A nanobody against a putative ATP/GTP-binding protein from Streptomyces

The site on this putative ATP/GTP-binding protein from Streptomyces is a mostly helical surface where leucines lie among arginines, glutamates and aspartates. A binder has to cover the nonpolar side chains while leaving their charged neighbors either a partner or access to water. All structures and binding outcomes described here come from a computational model, and none is measured.

Target sequence: MGWGDPLTLTVASNLNGCLSALGAHEEARRQCEEAVRRSRLALGPDDPRTLRAASNLAIFLRRLDDHQAALAVWEDTLLRYRRVLGEDHPDTLHAKRDLVALLRAMGEDDRAHAVAGEPPAGP

Starting nanobody: QVQLVESGGGLVQPGRSLRLSCAASGYTLSKGATAWYRQAPGKQRELVASITSLGRTDYADSVKGRFTISRDNGKNTVYLQMNSLKPEDTAVYYCNVGFSAYWGQGTQVTVSS

Predicted complex (target, then binder):
Amino acid sequence: MGWGDPLTLTVASNLNGCLSALGAHEEARRQCEEAVRRSRLALGPDDPRTLRAASNLAIFLRRLDDHQAALAVWEDTLLRYRRVLGEDHPDTLHAKRDLVALLRAMGEDDRAHAVAGEPPAGP
Amino acid sequence: QVQLVESGGGLVQPGRSLRLSCAASGYTLSKGATAWYRQAPGKQRELVASITSLGRTDYADSVKGRFTISRDNGKNTVYLQMNSLKPEDTAVYYCNVGFSAYWGQGTQVTVSS
Repeated sequence: MGWGDPLTLTVASNLNGCLSALGAHEEARRQCEEAVRRSRLALGPDDPRTLRAASNLAIFLRRLDDHQAALAVWEDTLLRYRRVLGEDHPDTLHAKRDLVALLRAMGEDDRAHAVAGEPPAGP
Repeated sequence: QVQLVESGGGLVQPGRSLRLSCAASGYTLSKGATAWYRQAPGKQRELVASITSLGRTDYADSVKGRFTISRDNGKNTVYLQMNSLKPEDTAVYYCNVGFSAYWGQGTQVTVSS
């Protein structure tokens, strides 16, 4: 009998790594929520820094598979990007691409094509 | 196929009201954001009012307190109630859904004596 079987120690280490990664995502989400709240109070809802904080929140909501919450955040954020910076601003275009990616992850391909300005896919 | 019908525009005197409708088929309006834009002659198209999938609303400063956006999910229709109309509100009004790159023909609103 020896100190811990190497395979047993490897499996335990991998499980702890998975739990840490998951916990880090929830903590990152909470930090993004706080950043959005603080930015709105200090800078207003239309400030580019507030919009970037909201973008980060949407990214973590998608990673947590909360696609509906991510969509709601992206909708508000993209409406504000378009109003403040215009349709053709690089930040607005980047946000549109992220919305397209989210819609495709949700299986909403027709909506994604409409946002991107692409022709409908053929049969 | 998504189809939108914008309606309710017209010629009215200052101070009067109009209600615009954006009715959709082939797309459930509560699934995404709907926004009203307007374009006056010689000007760029501007966002006037929006309603998100969760029902949060927002307005351009020039129309706050006068315009109200709402959604009737049962009729799959988004409305823009425009009160206390001014000549400056004269424009073609467009409904845009889901951030589509495609735009309809719009509905003309003219506010004149």

Numbering runs sequentially along each chain and follows no antibody scheme. At the start, the binder's CDR1 meets target E75 and R111, CDR2 lies along the target from A72 to R83, and CDR3 reaches from that helix to target L99, A114 and E118. Each mutant is made from, and compared with, the parent sequence, meaning the best design so far.

1. G98R puts a long, positive side chain on a CDR3 glycine that only grazes target V115. The predicted effect on binding is strongly unfavorable. The model finds no reliable placement for the mutant, so there are no new contacts to examine. The loop may lack room for arginine, or may need a backbone shape that glycine adopts more easily.

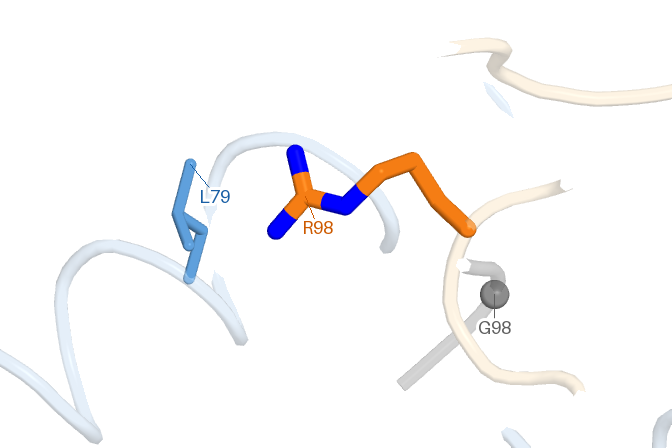
G98R is shown near target L79, with the old residue in gray, the new side chain in orange and the target's residues in blue. Only one of the repeated predictions is pictured each time, with dashes for its possible hydrogen bonds; the discussion ignores those that don't recur across predictions.

2. S50G removes a CDR2 side chain that rests against target L79. From what the model says, the change likely enhances binding, and it is carried forward. G50 hardly reaches the leucine, while binder T52 gains contact with target E75. Removing the serine may let the loop settle closer to the helix and avoids holding a hydroxyl against a nonpolar residue.

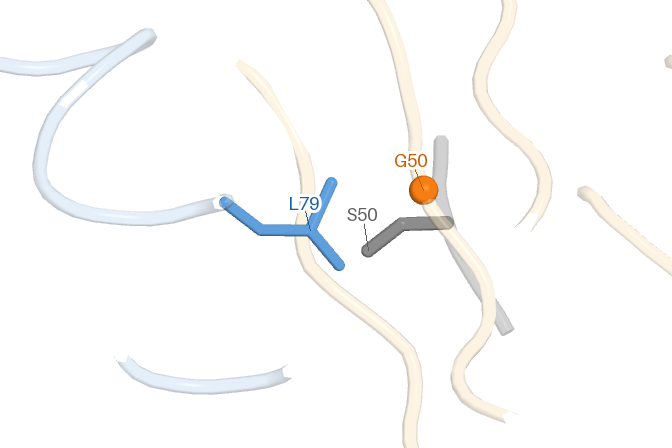
S50G is shown beside target L79.

3. K31R and G32Y in CDR1 come together with D58S in CDR2. Binder K31 makes a backbone hydrogen bond to target R111, G32 lightly touches target E75 and R111, and D58 forms a salt bridge with target R83. Predicted binding comes out stronger than for the parent sequence, and all three changes are kept. Y32 now lies against target R111, which binder Y27 leaves, while R31 and S58 make only glancing contacts. In the framework, Y37 gains a hydrogen bond to target E87, and L47 meets target L79 and R83. An aromatic ring is a good partner for arginine, but no one change can be credited.

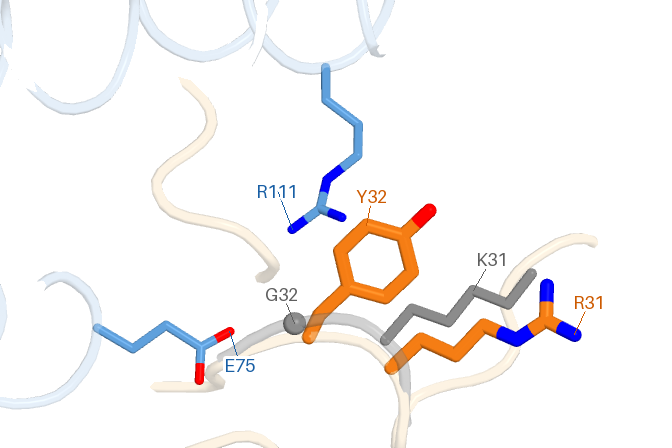
K31R and G32Y are shown with target E75 and R111.

4. G50Y places a large ring where glycine just brushes target L79. Its computed effect on binding is very unfavorable. Y50 does contact that leucine and hydrogen bonds to target D76, but binder Y37 loses its bond to target E87, and binder Y59 and A60 lose contact with target R83. The bulk probably pushes this side of the nanobody away, consistent with glycine also outperforming serine.

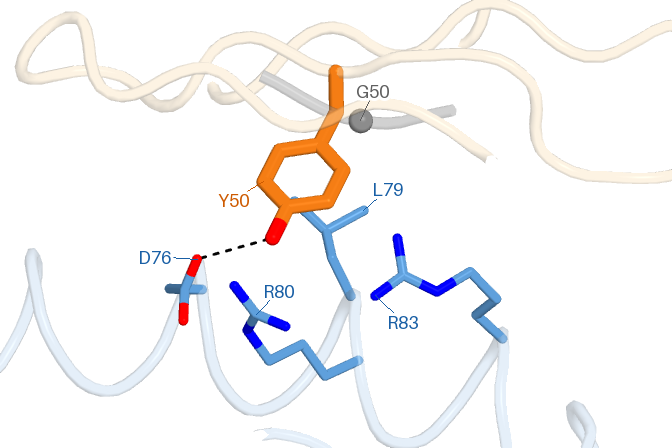
G50Y is shown among target D76, L79, R80 and R83.

5. R31V, S53N and F99R alter all three loops. Binder R31 skims target E75 and R111, S53 hydrogen bonds to target E75 through backbone and side chain, and F99 sits in a pocket of target E75, L78, L79, R82, L99 and V115. According to the model, the combination likely diminishes binding greatly. No dependable complex emerges. A charge among the leucines is a plausible cause, though the other changes may contribute.

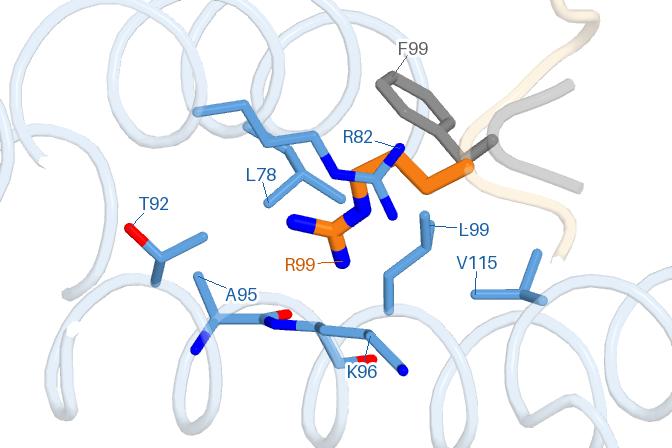
F99R, overlaid on the parent's pose, is shown with target residues including L78, R82, L99 and V115.

6. Y32H replaces the CDR1 tyrosine lying against target R111 with a smaller, more polar ring. Modelled binding comes out about equal to that of the parent sequence, which keeps its tyrosine. H32 contacts the same arginine, suggesting that either flat ring can supply the surface needed here.

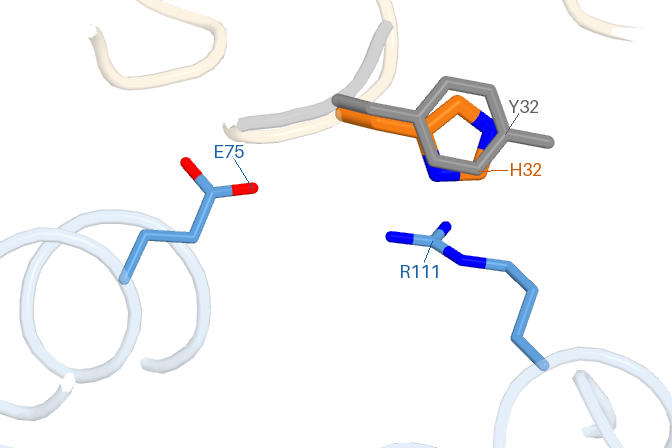
Y32H is shown with target E75 and R111.

7. F99K swaps the CDR3 ring held among target L78, L79, L99 and V115 for a flexible, charged chain. The predicted effect is severely unfavorable. The model cannot place this mutant with confidence. Although target E75 borders the pocket, lysine would probably have to shed water among the leucines and sit near the positive target R82.

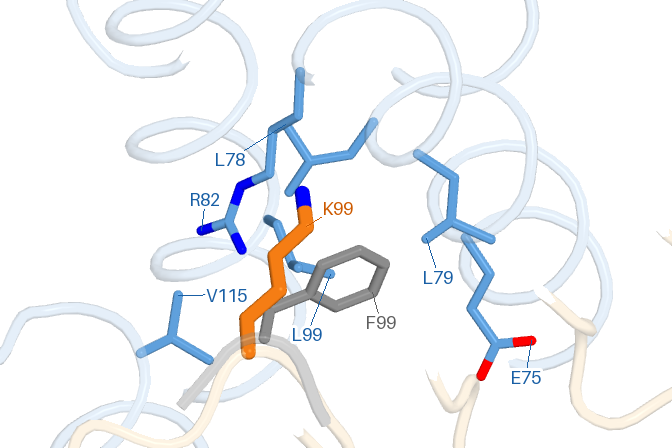
F99K, overlaid on the parent's pose, is shown with target E75, L78, L79, R82, L99 and V115.

8. S53H, S58W and Y59E all fall in CDR2. Binder S53 hydrogen bonds to target E75, S58 lies at the edge of target L79, R80 and R83, and the Y59 backbone bonds to target R83. The model indicates that the set likely weakens binding considerably. H53 keeps the bonds to E75 and adds contact with target L71 and A72, and W58 leans on R83. However, E59 has no stable contact, and binder T52 and R56 no longer rest on target D76. The larger side chains may displace the loop, but their effects cannot be separated from that of the new charge.

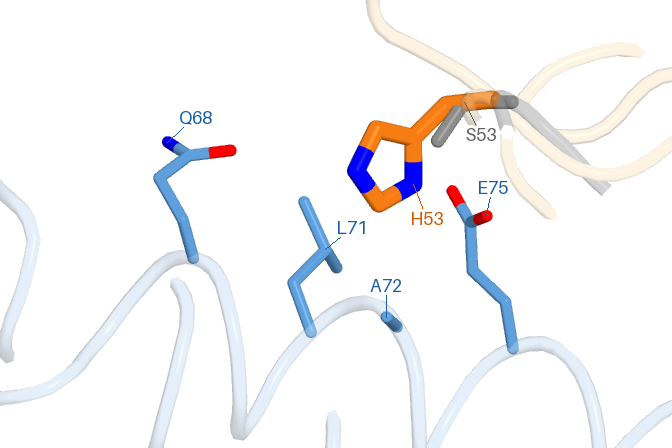
S53H is shown with target Q68, L71, A72 and E75.

9. A33R in CDR1 accompanies F99Y and Y102H in CDR3. Binder A33 touches target E75, F99 fills the leucine-lined pocket, and Y102 contacts target A114 and hydrogen bonds to the backbone of target E118. Computed binding comes out far weaker than for the parent sequence. Without a trustworthy structure, the cause stays open. Crowding by arginine in an alanine-sized space is one possibility.

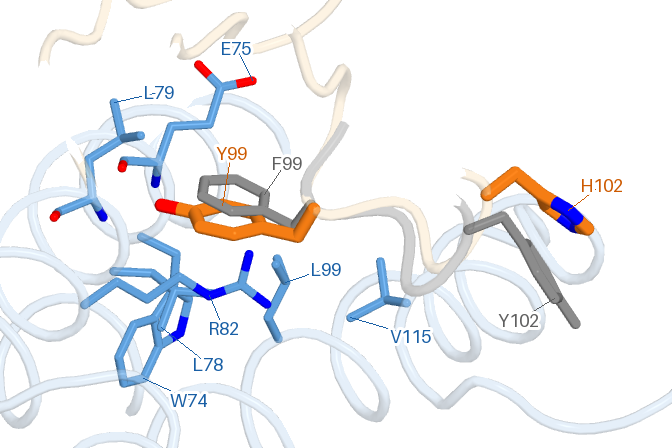
F99Y and Y102H, overlaid on the parent's pose, are shown with target residues including E75, L78, L79, R82 and V115.

10. A35R lengthens a small CDR1 residue that makes marginal contact with target L79. Its modelled effect on binding is highly unfavorable. No convincing bound arrangement is found. Arginine here would probably be squeezed against the helix, with its charge close to target L79 and R82.

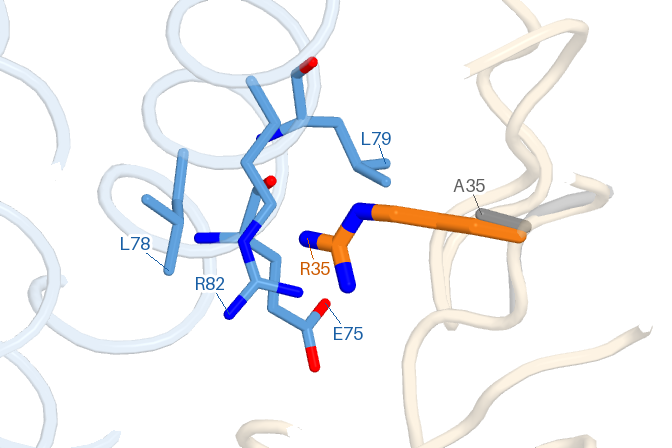
A35R, overlaid on the parent's pose, is shown with target E75, L78, L79 and R82.

11. F99L puts a smaller, branched hydrophobe in place of the ring that spans the pocket from target E75 to V115. By the model's account, it likely diminishes binding sharply. The new leucine still meets target E75, L78, L79 and R82, and adds a backbone hydrogen bond to R82, but falls short of target L99 and V115. Hydrophobicity alone seems insufficient without the reach and flat shape of the ring.

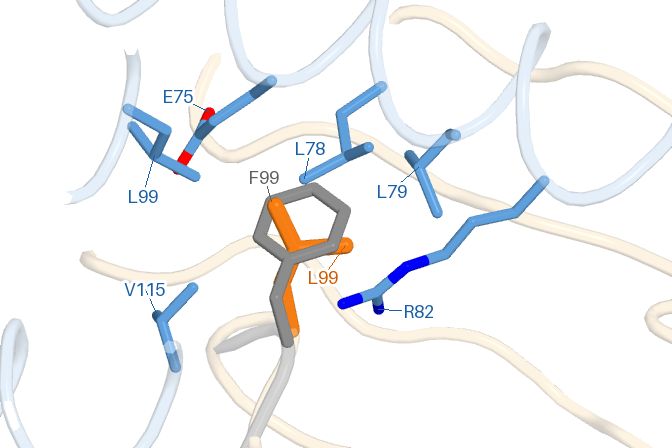
F99L is shown with target E75, L78, L79, R82, L99 and V115.

12. F99Y, S100W and A101N change consecutive CDR3 residues. Binder F99 occupies the pocket, S100 grazes target A114 and V115, and A101 shares a backbone-to-backbone hydrogen bond with target A114. Predicted binding comes out weaker than for the parent sequence. Y99 loses contact with target E75 and L99, W100 lies against target A114 and P120, and N101 touches target G117 without the former backbone bond. The added tryptophan surface apparently fails to offset these losses, though each change's share is unclear.

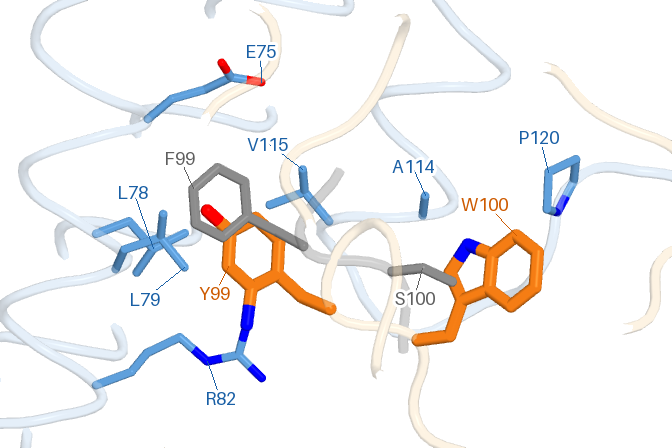
F99Y and S100W are shown with target residues including L78, L79, R82, A114 and P120.

13. Y32P and A33L in CDR1 are combined with S58R in CDR2. Binder Y32 rests on target R111, A33 rests on target E75, and S58 sits loosely by target L79, R80 and R83. The computed effect is strongly unfavorable. The model settles on no clear complex. Proline could distort the loop, leucine could crowd the helix, and arginine could be repelled by the target's arginines, but this mutant cannot distinguish among these causes.

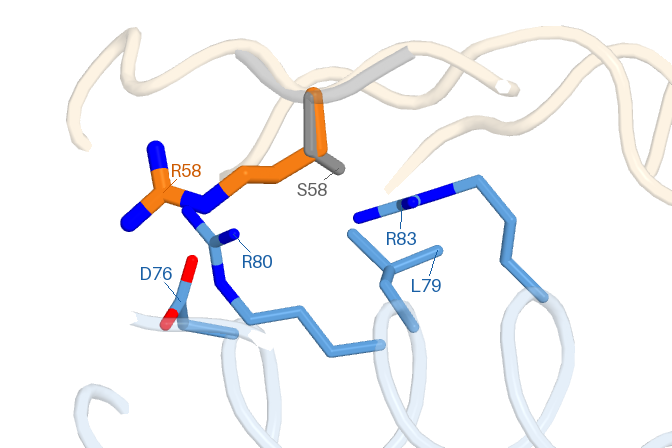
S58R, overlaid on the parent's pose, is shown with target D76, L79, R80 and R83.

14. Y32S, G50S and F99Y respectively remove the ring against target R111, restore the serine beside target L79, and add a hydroxyl to the ring in the pocket. The model suggests that together they likely reduce binding by a wide margin. The placement is too uncertain to yield contacts. G50S undoes an earlier gain, and serine at position 32 lacks the flat face shared by tyrosine and histidine, so several costs may add up.

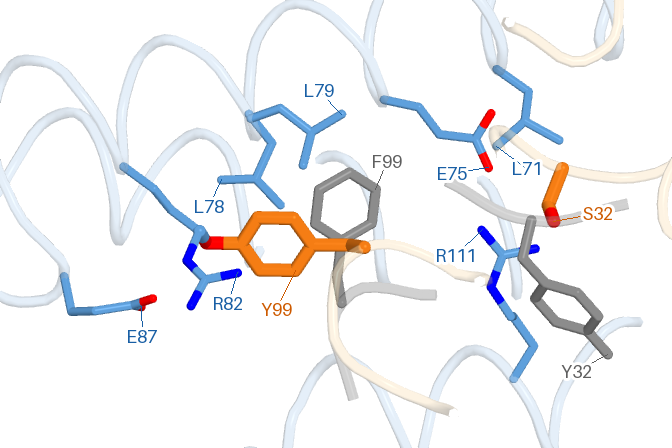
F99Y and Y32S are shown with target residues including E75, L78, L79, R82 and R111.

15. F99Y alone adds a hydroxyl to the ring enclosed by target E75, L78, L79, R82, L99 and V115. Modelled binding comes out weaker than for the parent sequence. Y99 keeps the nonpolar contacts and hydrogen bonds to the backbone of target E75, while binder R31 gains a salt bridge to target D110. However, binder A33, L47 and A60 lose their contacts along the target helix. Accommodating the hydroxyl seems to shift the nanobody, at a smaller cost than leucine or lysine imposes.

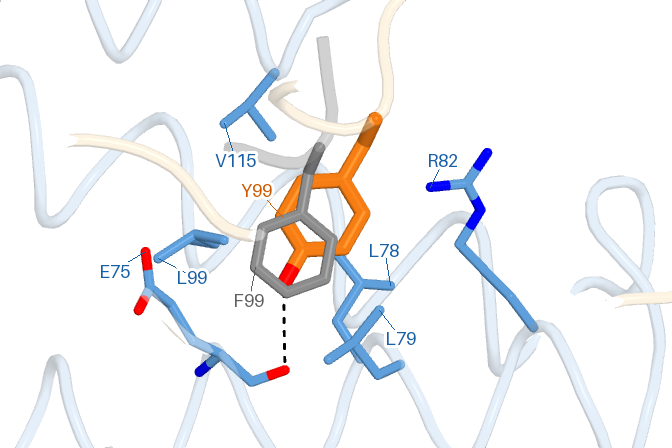
F99Y is shown with target E75, L78, L79, R82, L99 and V115.

16. R56K in CDR2 joins F99L and A101L in CDR3. Binder R56 forms a salt bridge with target D76 near target R40, F99 fills the pocket, and A101 bonds to the backbone of target A114. The predicted effect is very unfavorable. K56 keeps the salt bridge but lies near both target R40 and R80, the leucine at position 99 misses target V115, and L101 loses the backbone bond. F99L is very costly alone and may be enough to explain this result.

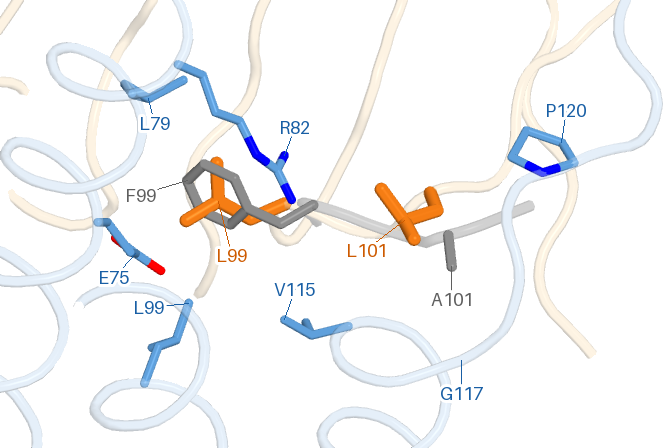
F99L and A101L are shown with target residues including L79, R82, L99, V115 and G117.

17. I51L and Y59F in CDR2 come with Y102R in CDR3. Binder I51 scarcely reaches target L79, the Y59 backbone bonds to target R83, and Y102 contacts target A114 and the backbone of target E118. From what the model says, the set likely enhances binding, and it is kept. L51 and F59 behave like their predecessors, R102 has no lasting contact, and binder A101 loses its bond to target A114. In CDR1, R31 gains a salt bridge to target D110 and a backbone bond to target R111, and Y32 hydrogen bonds to D110. The contacts of the changed residues do not explain the gain, which may reflect a shift that favors CDR1.

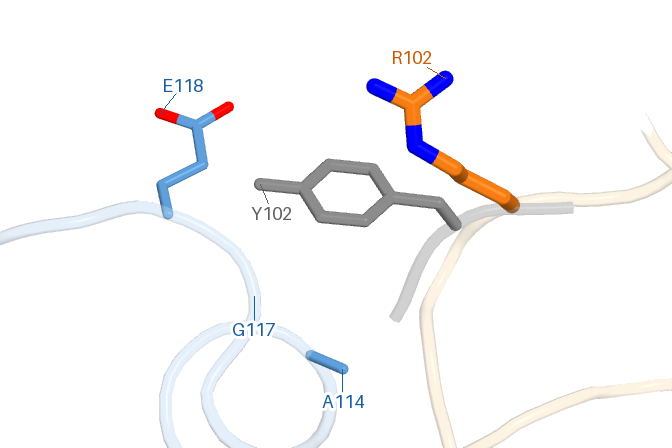
Y102R is shown with target A114, G117 and E118.

The best design overall is mutant 17, carrying K31R, G32Y, S50G, I51L, D58S, Y59F and Y102R. It is predicted to bind far better than the starting nanobody, and its interface is modelled with confidence.

Final sequence: QVQLVESGGGLVQPGRSLRLSCAASGYTLSRYATAWYRQAPGKQRELVAGLTSLGRTSFADSVKGRFTISRDNGKNTVYLQMNSLKPEDTAVYYCNVGFSARWGQGTQVTVSS

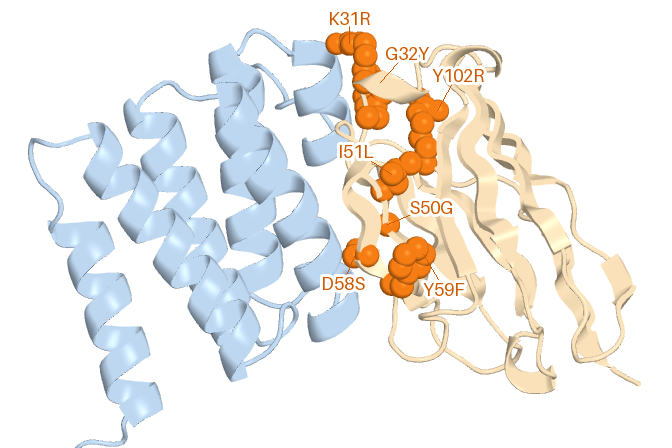
The whole final complex is shown with the target in pale blue, the binder in pale orange and side chains that differ from the start as orange spheres.

The predictions most clearly favor phenylalanine at binder position 99, reaching from target L78 and L79 across to target L99 and V115. Tyrosine is worse there, and leucine and lysine are far worse. Nearby they favor small residues: glycine at binder positions 50 and 98 and alanine at 35, although arginine is the only alternative tried at the latter two.

Around this core, the favored design gives the target's charges partners. Binder S53 bonds to target E75, R56 to target D76, Y37 to target E87, and R31 to target E108 and D110, while the backbone of F59 bonds to target R83. None of these pairings is tested alone. Against target R111, tyrosine and histidine serve about equally at binder position 32.

The predictions argue against placing charge in the leucine-lined pocket, shortening the side chain that fills it, or adding bulk where the binder closely approaches target L79. They also discourage judging a change by its own new contacts, since those can come with losses elsewhere on the interface.